The target is a DUF1292 domain-containing protein from Paenibacillaceae.

Target sequence: MMRIERLNRLKETYGREIELIDGEGGTETFELLAEYRVGDAVYAALQTPDMRRNDEIAFFRVETRDDGSFELADIEDEDEWETAAEGYDELIFEESAGDRGSLE

Starting nanobody, numbered sequentially along its chain: EVQLVESGGGVVQPGRSLRLSCAASGFTISDYRMHWVRQAPGKGLEWIGNIFRAGTKRYNPSLKSLVTISRDDSTNTLYLQMNSLRAEDTAIYYCARSEFGDRDFDYWGKGTLVTVSS

Structure prediction before any mutation:
């Protein structure tokens, strides 16, 4: 029984945007779409404007360092990546069902 | 009686765009993960991407700049938009279905052939 739960630690720490350092040493600003738990793991879904135009979402595993700071780690395993992506989709599915029926 | 029927294949010149369709029947397309997969002559299957139930999309990284997956829930149809087509995009294109949490496809279409040739 896998449970999906929205978290707000990253949003409370960094706000709606997170800067990440790319492999070239530059920085790129991502919109934080969600932080969520799937089983024992925590993931974040991030997106740039270019990614939004291309229907892409970046998924990262959220890890907590010994000093309490957060690290967004790459997900190299395909099965874990799919778990992160489907967890995000399930979160949106459940929230969208509530929103679509009643929001003004 | 689940069915998936691909269409829109044909011969197209390099650099052009093409949109493939996959008409689904026997189930509601937005209740499942829907995938596009292709097989070039003499090659194995290559996963192109999928769309999850709420519309989240995932693409094969090597193809992400060339393809877009979309879904029209009112017509129960899955689409694959392909841009800047190249000779190596010549393949039979299949749509496929899988359930939440399942790595295997339970239903496939018969495929539609795309030939990219000058």
């Amino acid at each position: 029984m896998m449970r999906i739960e929205r978290l707000n630690r990253l949003k409370e720490t960094y706000g709606r945007e997170i800067e990440l350092i790319d492999g070239e040493g530059g920085t790129e600003t991502f919109e934080l779409l969600a932080e969520y738990r799937v089983g024992d793991a925590v993931y974040a879904a991030l997106q740039t404007p270019d990614m939004r135009r291309n229907d892409e979402i970046a998924f990262f595993r959220v890890e907590t360092r010994d000093d309490g700071s957060f690290e967004l780690a790459d997900i190299e395993d395909e099965d874990e990546w799919e778990t992160a992506a489907e967890g995000y989709d399930e979160l949106i599915f459940e929230e969208s069902a509530g929103d679509r029926g009643s929001l003004e | 009686e689940v069915q998936l029927v691909e269409s829109g294949g044909g011969v197209v010149q390099p650099g052009r765009s093409l949109r493939l369709s996959c008409a689904a029947s026997g189930f509601t397309i937005s209740d499942y993960r829907m995938h596009w997969v292709r097989q070039a002559p003499g090659k194995g299957l290559e996963w192109i991407g999928n769309i999850f139930r709420a519309g989240t999309k995932r693409y094969n990284p090597s193809l992400k700049s060339l393809v877009t997956i979309s879904r029209d829930d009112s017509t129960n149809t899955l689409y694959l938009q392909m841009n800047s087509l190249r000779a190596e995009d010549t393949a039979i294109y299949y749509c496929a279905r899988s359930e939440f949490g399942d790595r295997d496809f339970d239903y496939w279409g018969k495929g539609t052939l795309v030939t990219v040739s000058s």

Every structure and binding outcome here is a computed prediction, with no experiment behind it.

## Trial 1: A54→W and R58→W

Problem: Do A54→W and R58→W, both in the binder's CDR2 loop, help or harm predicted binding?

Solution: They harm it greatly. In the starting design, A54 rests against target D89, I92 and F93, while R58 lies against target W81 and forms a salt bridge with E82. The variant cannot be placed reliably on the target. Two bulky rings may crowd the interface, but neither can be blamed alone.

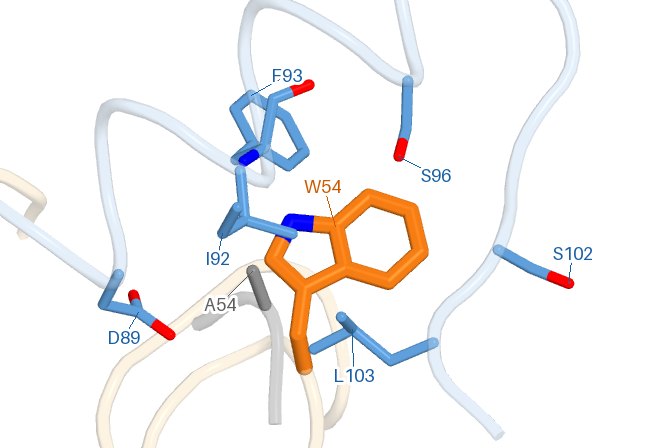
A54→W beside target D89, I92 and F93, with the old side chain gray, the new one orange and target residues blue. Dashes in these pictures mark polar contacts in a single prediction; the discussion ignores those that don't recur across predictions.

## Trial 2: R53→E and T56→N

Problem: Are R53→E and T56→N, in CDR2, harmful or helpful to the modelled complex?

Solution: Very harmful. R53 pairs with target E90 and leans on F93, and T56 hydrogen-bonds to target D89. No dependable arrangement emerges for the variant. A glutamate facing these acids could be repelled, though the asparagine may also contribute.

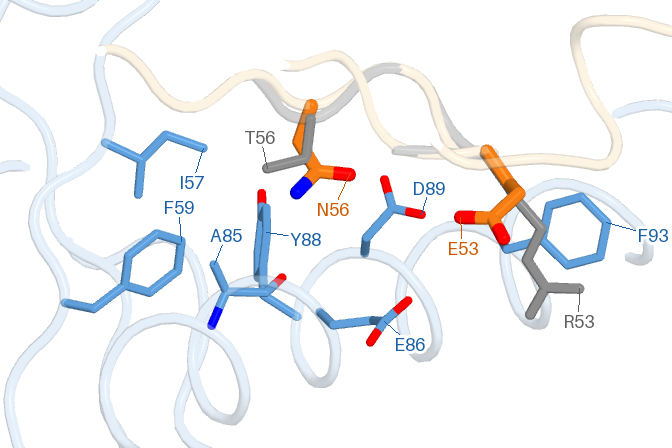
R53→E and T56→N, overlaid on the earlier design's pose, near target E86, D89 and F93.

## Trial 3: R53→H

Problem: Is predicted binding better after R53→H alone, or not?

Solution: It is worse, and the binder's placement becomes uncertain. Histidine is shorter than arginine and mostly uncharged, so it probably cannot replace the salt bridge to target E90.

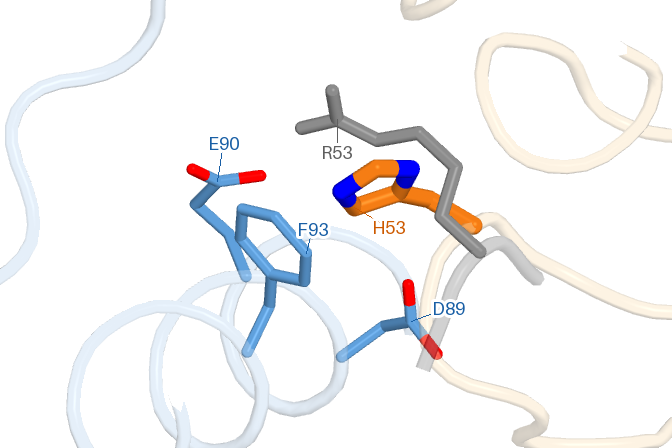
R53→H with target D89, E90 and F93.

## Trial 4: A54→S

Problem: Is the A54→S variant expected to bind less or more avidly than the best design so far?

Solution: Less avidly. Serine adds a hydrogen bond to target D89 but gives up alanine's packing on D89, I92 and F93. Binder G55 and T56 also lose their hydrogen bonds to D89. New contacts, including a salt bridge from binder R53 to that aspartate, apparently do not compensate.

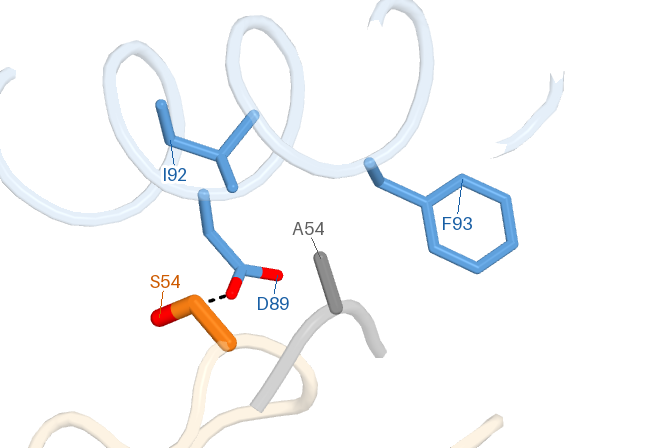
A54→S with target D89, I92 and F93.

## Trial 5: A54→Y

Problem: How would binding shift if the binder took on A54→Y?

Solution: It is predicted to weaken. Alanine fits against target D89, I92 and F93, whereas the tyrosine variant has no trustworthy bound position. Taken with the serine result, this suggests a site suited to something both small and nonpolar.

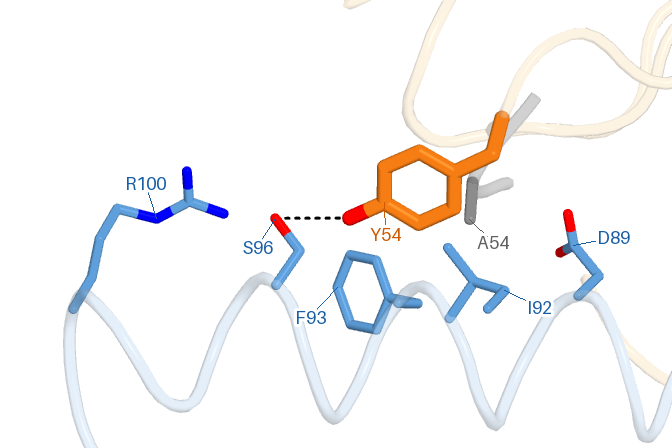
A54→Y with target D89, I92, F93 and S96.

## Trial 6: F100→H

Problem: Judge F100→H, in the binder's CDR3: does predicted binding drop?

Solution: No, it holds about steady. Histidine lies against target E86, as phenylalanine does, and adds a hydrogen bond to it, while R33 in the binder's CDR1 stops packing there. The gain and loss may cancel. The starting design remains the best design so far.

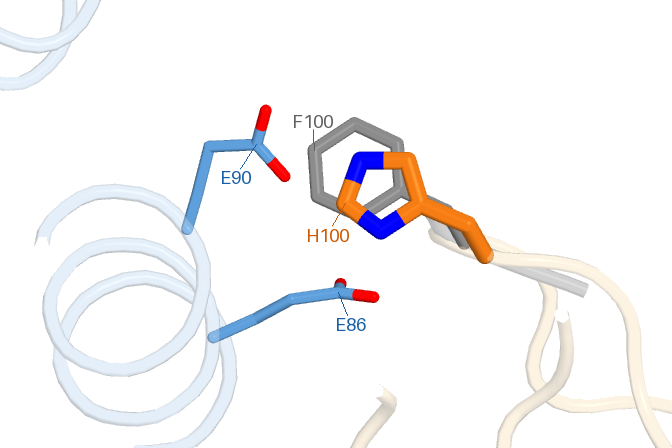
F100→H with target E86 and E90.

## Trial 7: R58→E

Problem: Plainly put, does the CDR2 charge reversal R58→E help or harm predicted binding?

Solution: It helps, and the edit is carried forward. Arginine's packing and its salt bridge to target E82 give way to a hydrogen bond with target W81, and binder Y59 gains a hydrogen bond to target D55. Yet E58 now sits near the like charge of E82, and binder R33 and R103 lose salt bridges to target E86 and E82, respectively. The contacts alone do not explain the improvement.

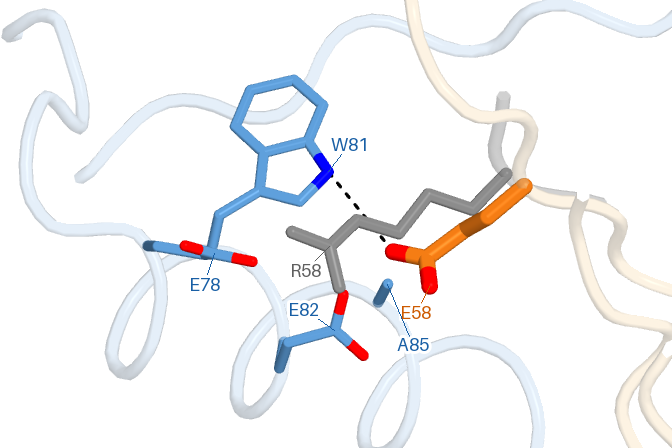
R58→E with target E78, W81, E82 and A85.

## Trial 8: F52→W and T56→S

Problem: Are F52→W and T56→S, in CDR2, harmful or helpful to the modelled complex?

Solution: Harmful. Tryptophan covers target A85, E86 and D89, just as phenylalanine does. Serine touches target I57 but drops threonine's hydrogen bonds to D89, and binder A54 stops packing on target D89 and F93. The loop may sit less snugly, though either edit could be responsible.

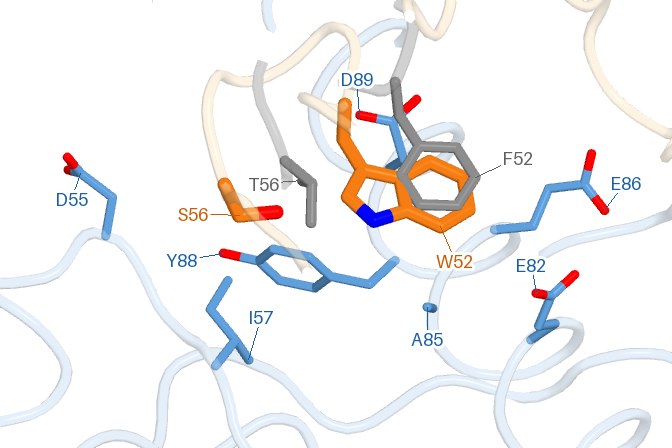
F52→W and T56→S with target I57, A85, E86 and D89.

## Trial 9: A54→K and K57→R

Problem: Is predicted binding better after the CDR2 edits A54→K and K57→R, or not?

Solution: It is far worse, and no convincing complex is found. Arginine could in principle preserve K57's salt bridge to target D55. Lysine puts a long, charged chain where alanine meets target I92 and F93, making it the likelier culprit, but the edits are not tested separately.

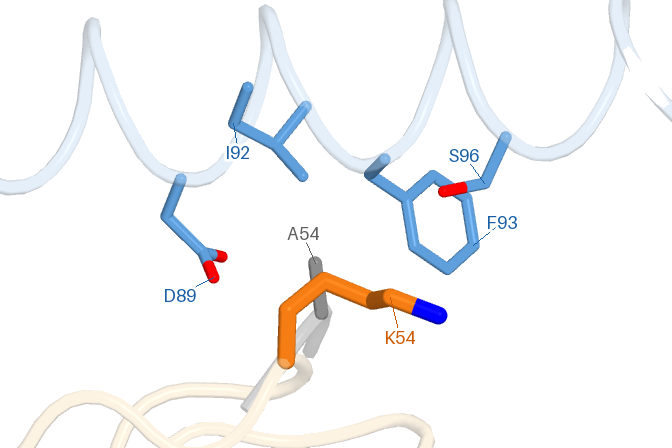
A54→K with target D89, I92, F93 and S96.

## Trial 10: R103→G

Problem: With R103→G in CDR3, should we expect the binder to hold the target less or more avidly?

Solution: Less avidly, by prediction. R103 forms a salt bridge with target D79 and rests on E82, while glycine makes no lasting contact. The binder shifts, and its A54 loses packing on target D89 and F93. The arginine may help steady the binder's orientation.

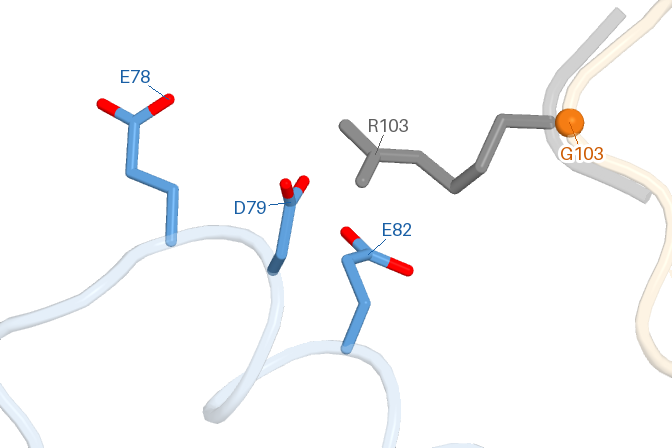
R103→G with target E78, D79 and E82.

## Trial 11: F52→H

Problem: How would binding shift with F52→H on its own?

Solution: It is expected to weaken. Histidine still meets target E86 and D89 but no longer A85, and binder Y59 loses its hydrogen bond to target D55. A smaller, more polar ring is probably a poorer partner for the methyl group of A85.

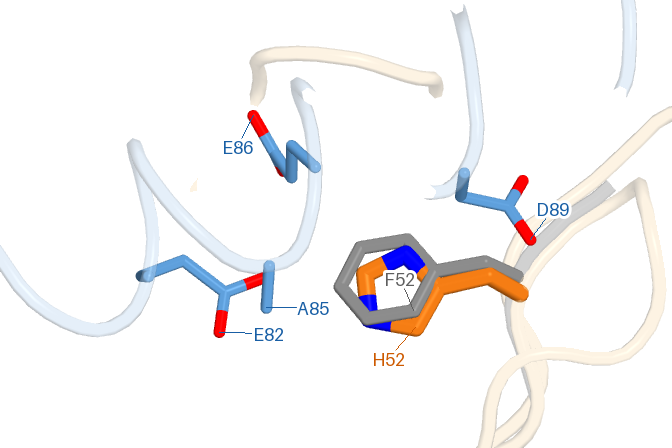
F52→H with target E82, A85, E86 and D89.

## Trial 12: A54→S alongside E58

Problem: Judge A54→S now that the binder carries E58: does predicted binding drop?

Solution: Yes, it drops. Serine again trades packing on target I92 and F93 for a hydrogen bond to D89, while binder G55 and T56 lose theirs. An added hydrogen bond seems to be a poor bargain when it displaces existing ones.

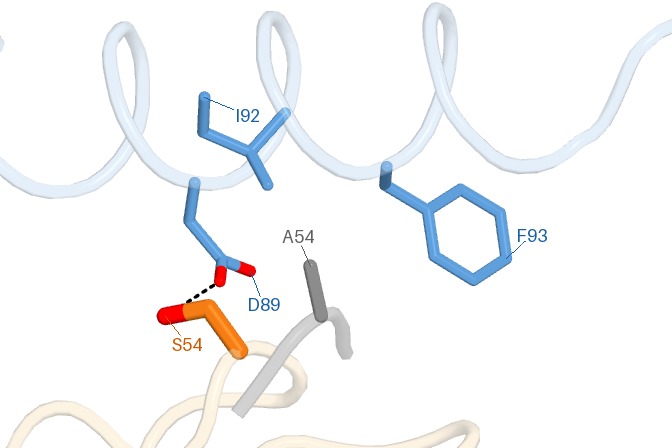
A54→S beside target D89, I92 and F93.

## Trial 13: R53→L and F100→Y

Problem: Do R53→L and F100→Y together help or harm predicted binding?

Solution: They harm it. Leucine keeps the backbone hydrogen bond to target D89 but loses arginine's contacts with E90 and F93. Tyrosine stays against target E86 and E90 but lacks phenylalanine's contact with M2. The missing salt bridge to E90 is a plausible cause, although the paired edits leave that open.

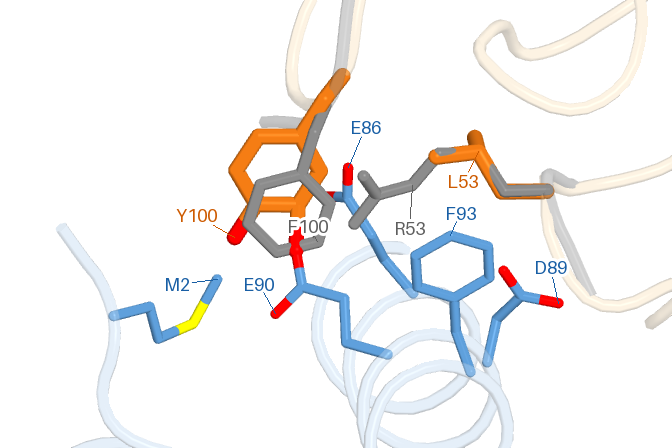
R53→L and F100→Y with target M2, E86, D89, E90 and F93.

## Trial 14: F52→G and E58→R

Problem: Is F52→G, combined with the reversion E58→R, harmful or helpful to the modelled complex?

Solution: Harmful. Glycine only grazes target D89, abandoning the ring's contacts with A85 and E86. Arginine recovers its packing on target W81 and its salt bridge to E82, but it is already the less favored residue in trial 7. Both edits may carry a cost.

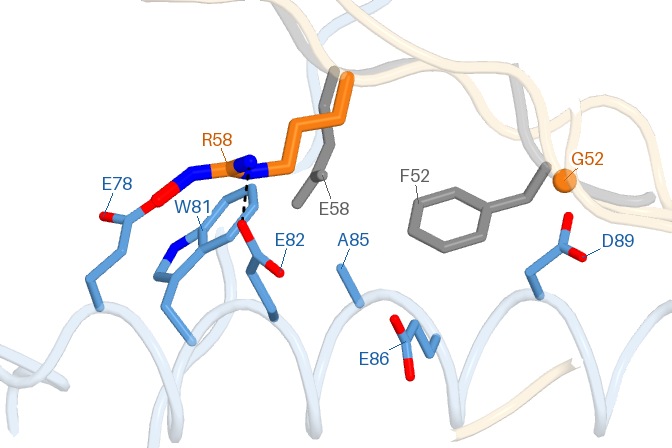
F52→G and E58→R with target W81, E82, A85, E86 and D89.

## Trial 15: T56→F and F100→G

Problem: Is predicted binding better after T56→F and F100→G, or not?

Solution: Far better, yes, and both edits join the best design so far. Where threonine hydrogen-bonds to target D89, phenylalanine packs across I57, F59, A85, Y88 and D89. G100 only brushes target E86, giving up the old ring's contacts with M2 and E90. The binder shifts, and its R33 and R53 gain salt bridges to target E86 and D89, respectively. Burying the largely hydrophobic patch under F56 probably drives the gain, but this trial alone cannot divide the credit.

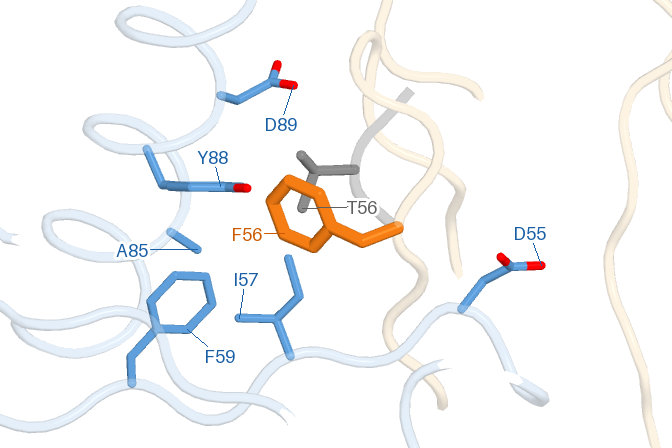
T56→F with target I57, F59, A85, Y88 and D89.

## Trial 16: F52→S

Problem: Is the F52→S variant predicted to bind less or more avidly than the best design so far?

Solution: Much less avidly. F52 now spans target W81, A85, E86 and D89. Serine reaches only D89, albeit with a hydrogen bond, and binder R33 loses its salt bridge to target E82. A small polar group apparently cannot stand in for the ring's broad packing.

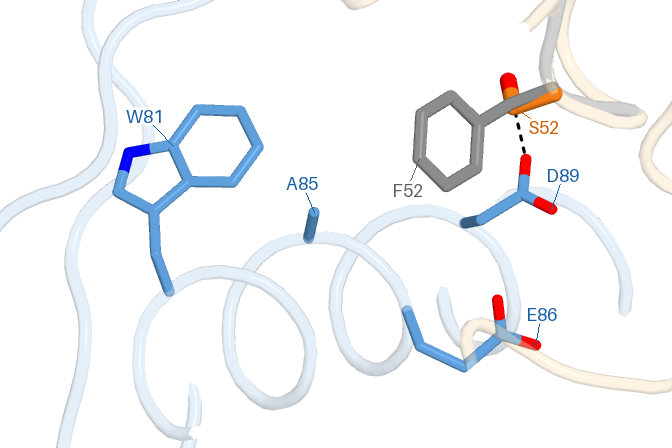
F52→S with target W81, A85, E86 and D89.

## Trial 17: A54→Y alongside F56

Problem: How would binding shift if the binder, now carrying F56, took on A54→Y?

Solution: It is predicted to weaken sharply. Tyrosine retains alanine's backbone hydrogen bond to target D89 and its contact with I92, and even adds Y88. Those contacts do not account for the loss, though fitting so large a ring may strain the loop.

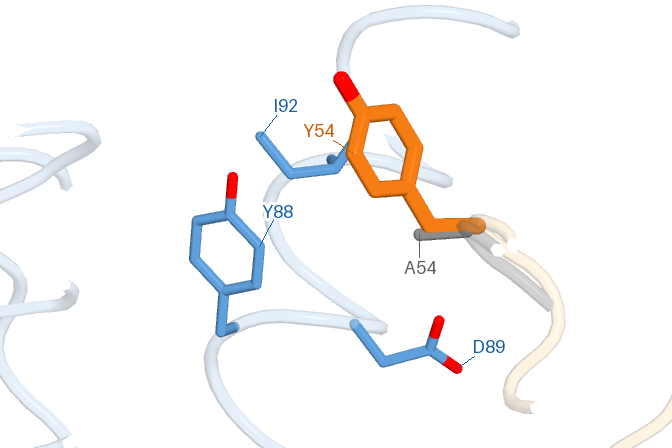
A54→Y with target Y88, D89 and I92.

## Trial 18: F56→T

Problem: Judge the reversion F56→T, with binder G100 left in place: does predicted binding drop?

Solution: Yes, steeply. Threonine touches only target I57, letting go of F59, A85, Y88 and D89. This isolates position 56 and supports the inference that the gain in trial 15 depends on the phenylalanine.

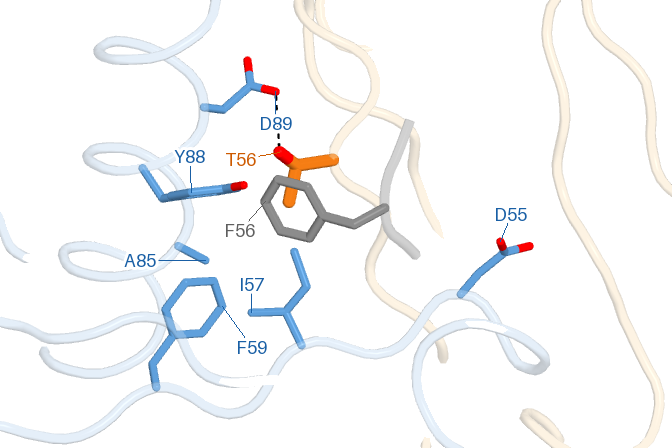
F56→T with target I57, F59, A85, Y88 and D89.

## Trial 19: F56→Y

Problem: Does F56→Y, which adds a hydroxyl to the ring, help or harm predicted binding?

Solution: It harms it greatly. Tyrosine keeps the contacts with target I57, F59, Y88 and D89, but replaces packing on A85 with a hydrogen bond to its backbone. Stripping water from the hydroxyl may cost more than that bond repays, although such similar contacts leave the size of the loss unexplained.

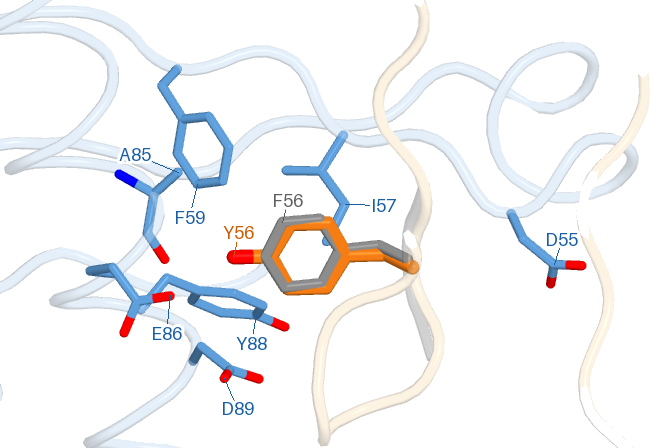
F56→Y with target I57, F59, A85, Y88 and D89.

## What this target wants

The best design overall comes from trial 15. It carries T56→F, R58→E and F100→G, and is predicted to bind far better than the start.

Final sequence: EVQLVESGGGVVQPGRSLRLSCAASGFTISDYRMHWVRQAPGKGLEWIGNIFRAGFKEYNPSLKSLVTISRDDSTNTLYLQMNSLRAEDTAIYYCARSEGGDRDFDYWGKGTLVTVSS

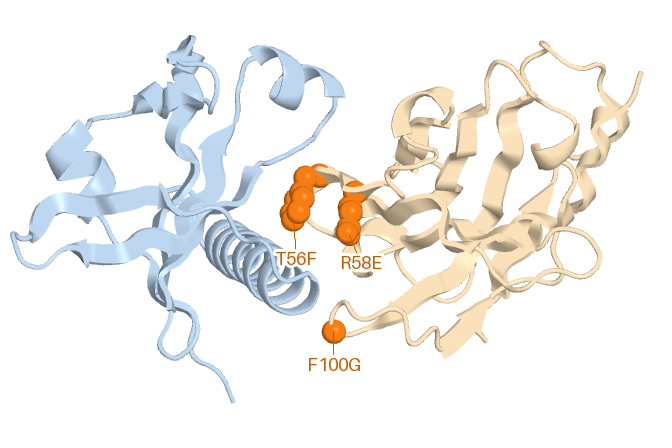
The final complex, with the target pale blue, the binder pale orange and side chains that differ from the start as orange spheres.

The predictions favor an interface led by CDR2, with phenylalanine at binder positions 52 and 56. F52 lies along the target helix at W81, A85, E86 and D89, while F56 covers the hydrophobic patch of target I57, F59, A85 and Y88. Between them, binder position 54 does best as a small, nonpolar alanine beside target I92.

Around this core, positive binder side chains meet target acids: R33 with E82 and E86, R53 with D89 and E90, K57 with D55, and framework K64 with E56. Binder R103 is favored over glycine where tested, though it is not among the final contacts. Charge matching has an exception at binder position 58, where glutamate beside target W81 is preferred to arginine. Binder position 100 can do without a ring, at least alongside F56.

The predictions disfavor bulk or polarity at binder position 54, replacing the arginine at 53, and smaller or more polar residues at 52 and 56, even when they offer a new hydrogen bond.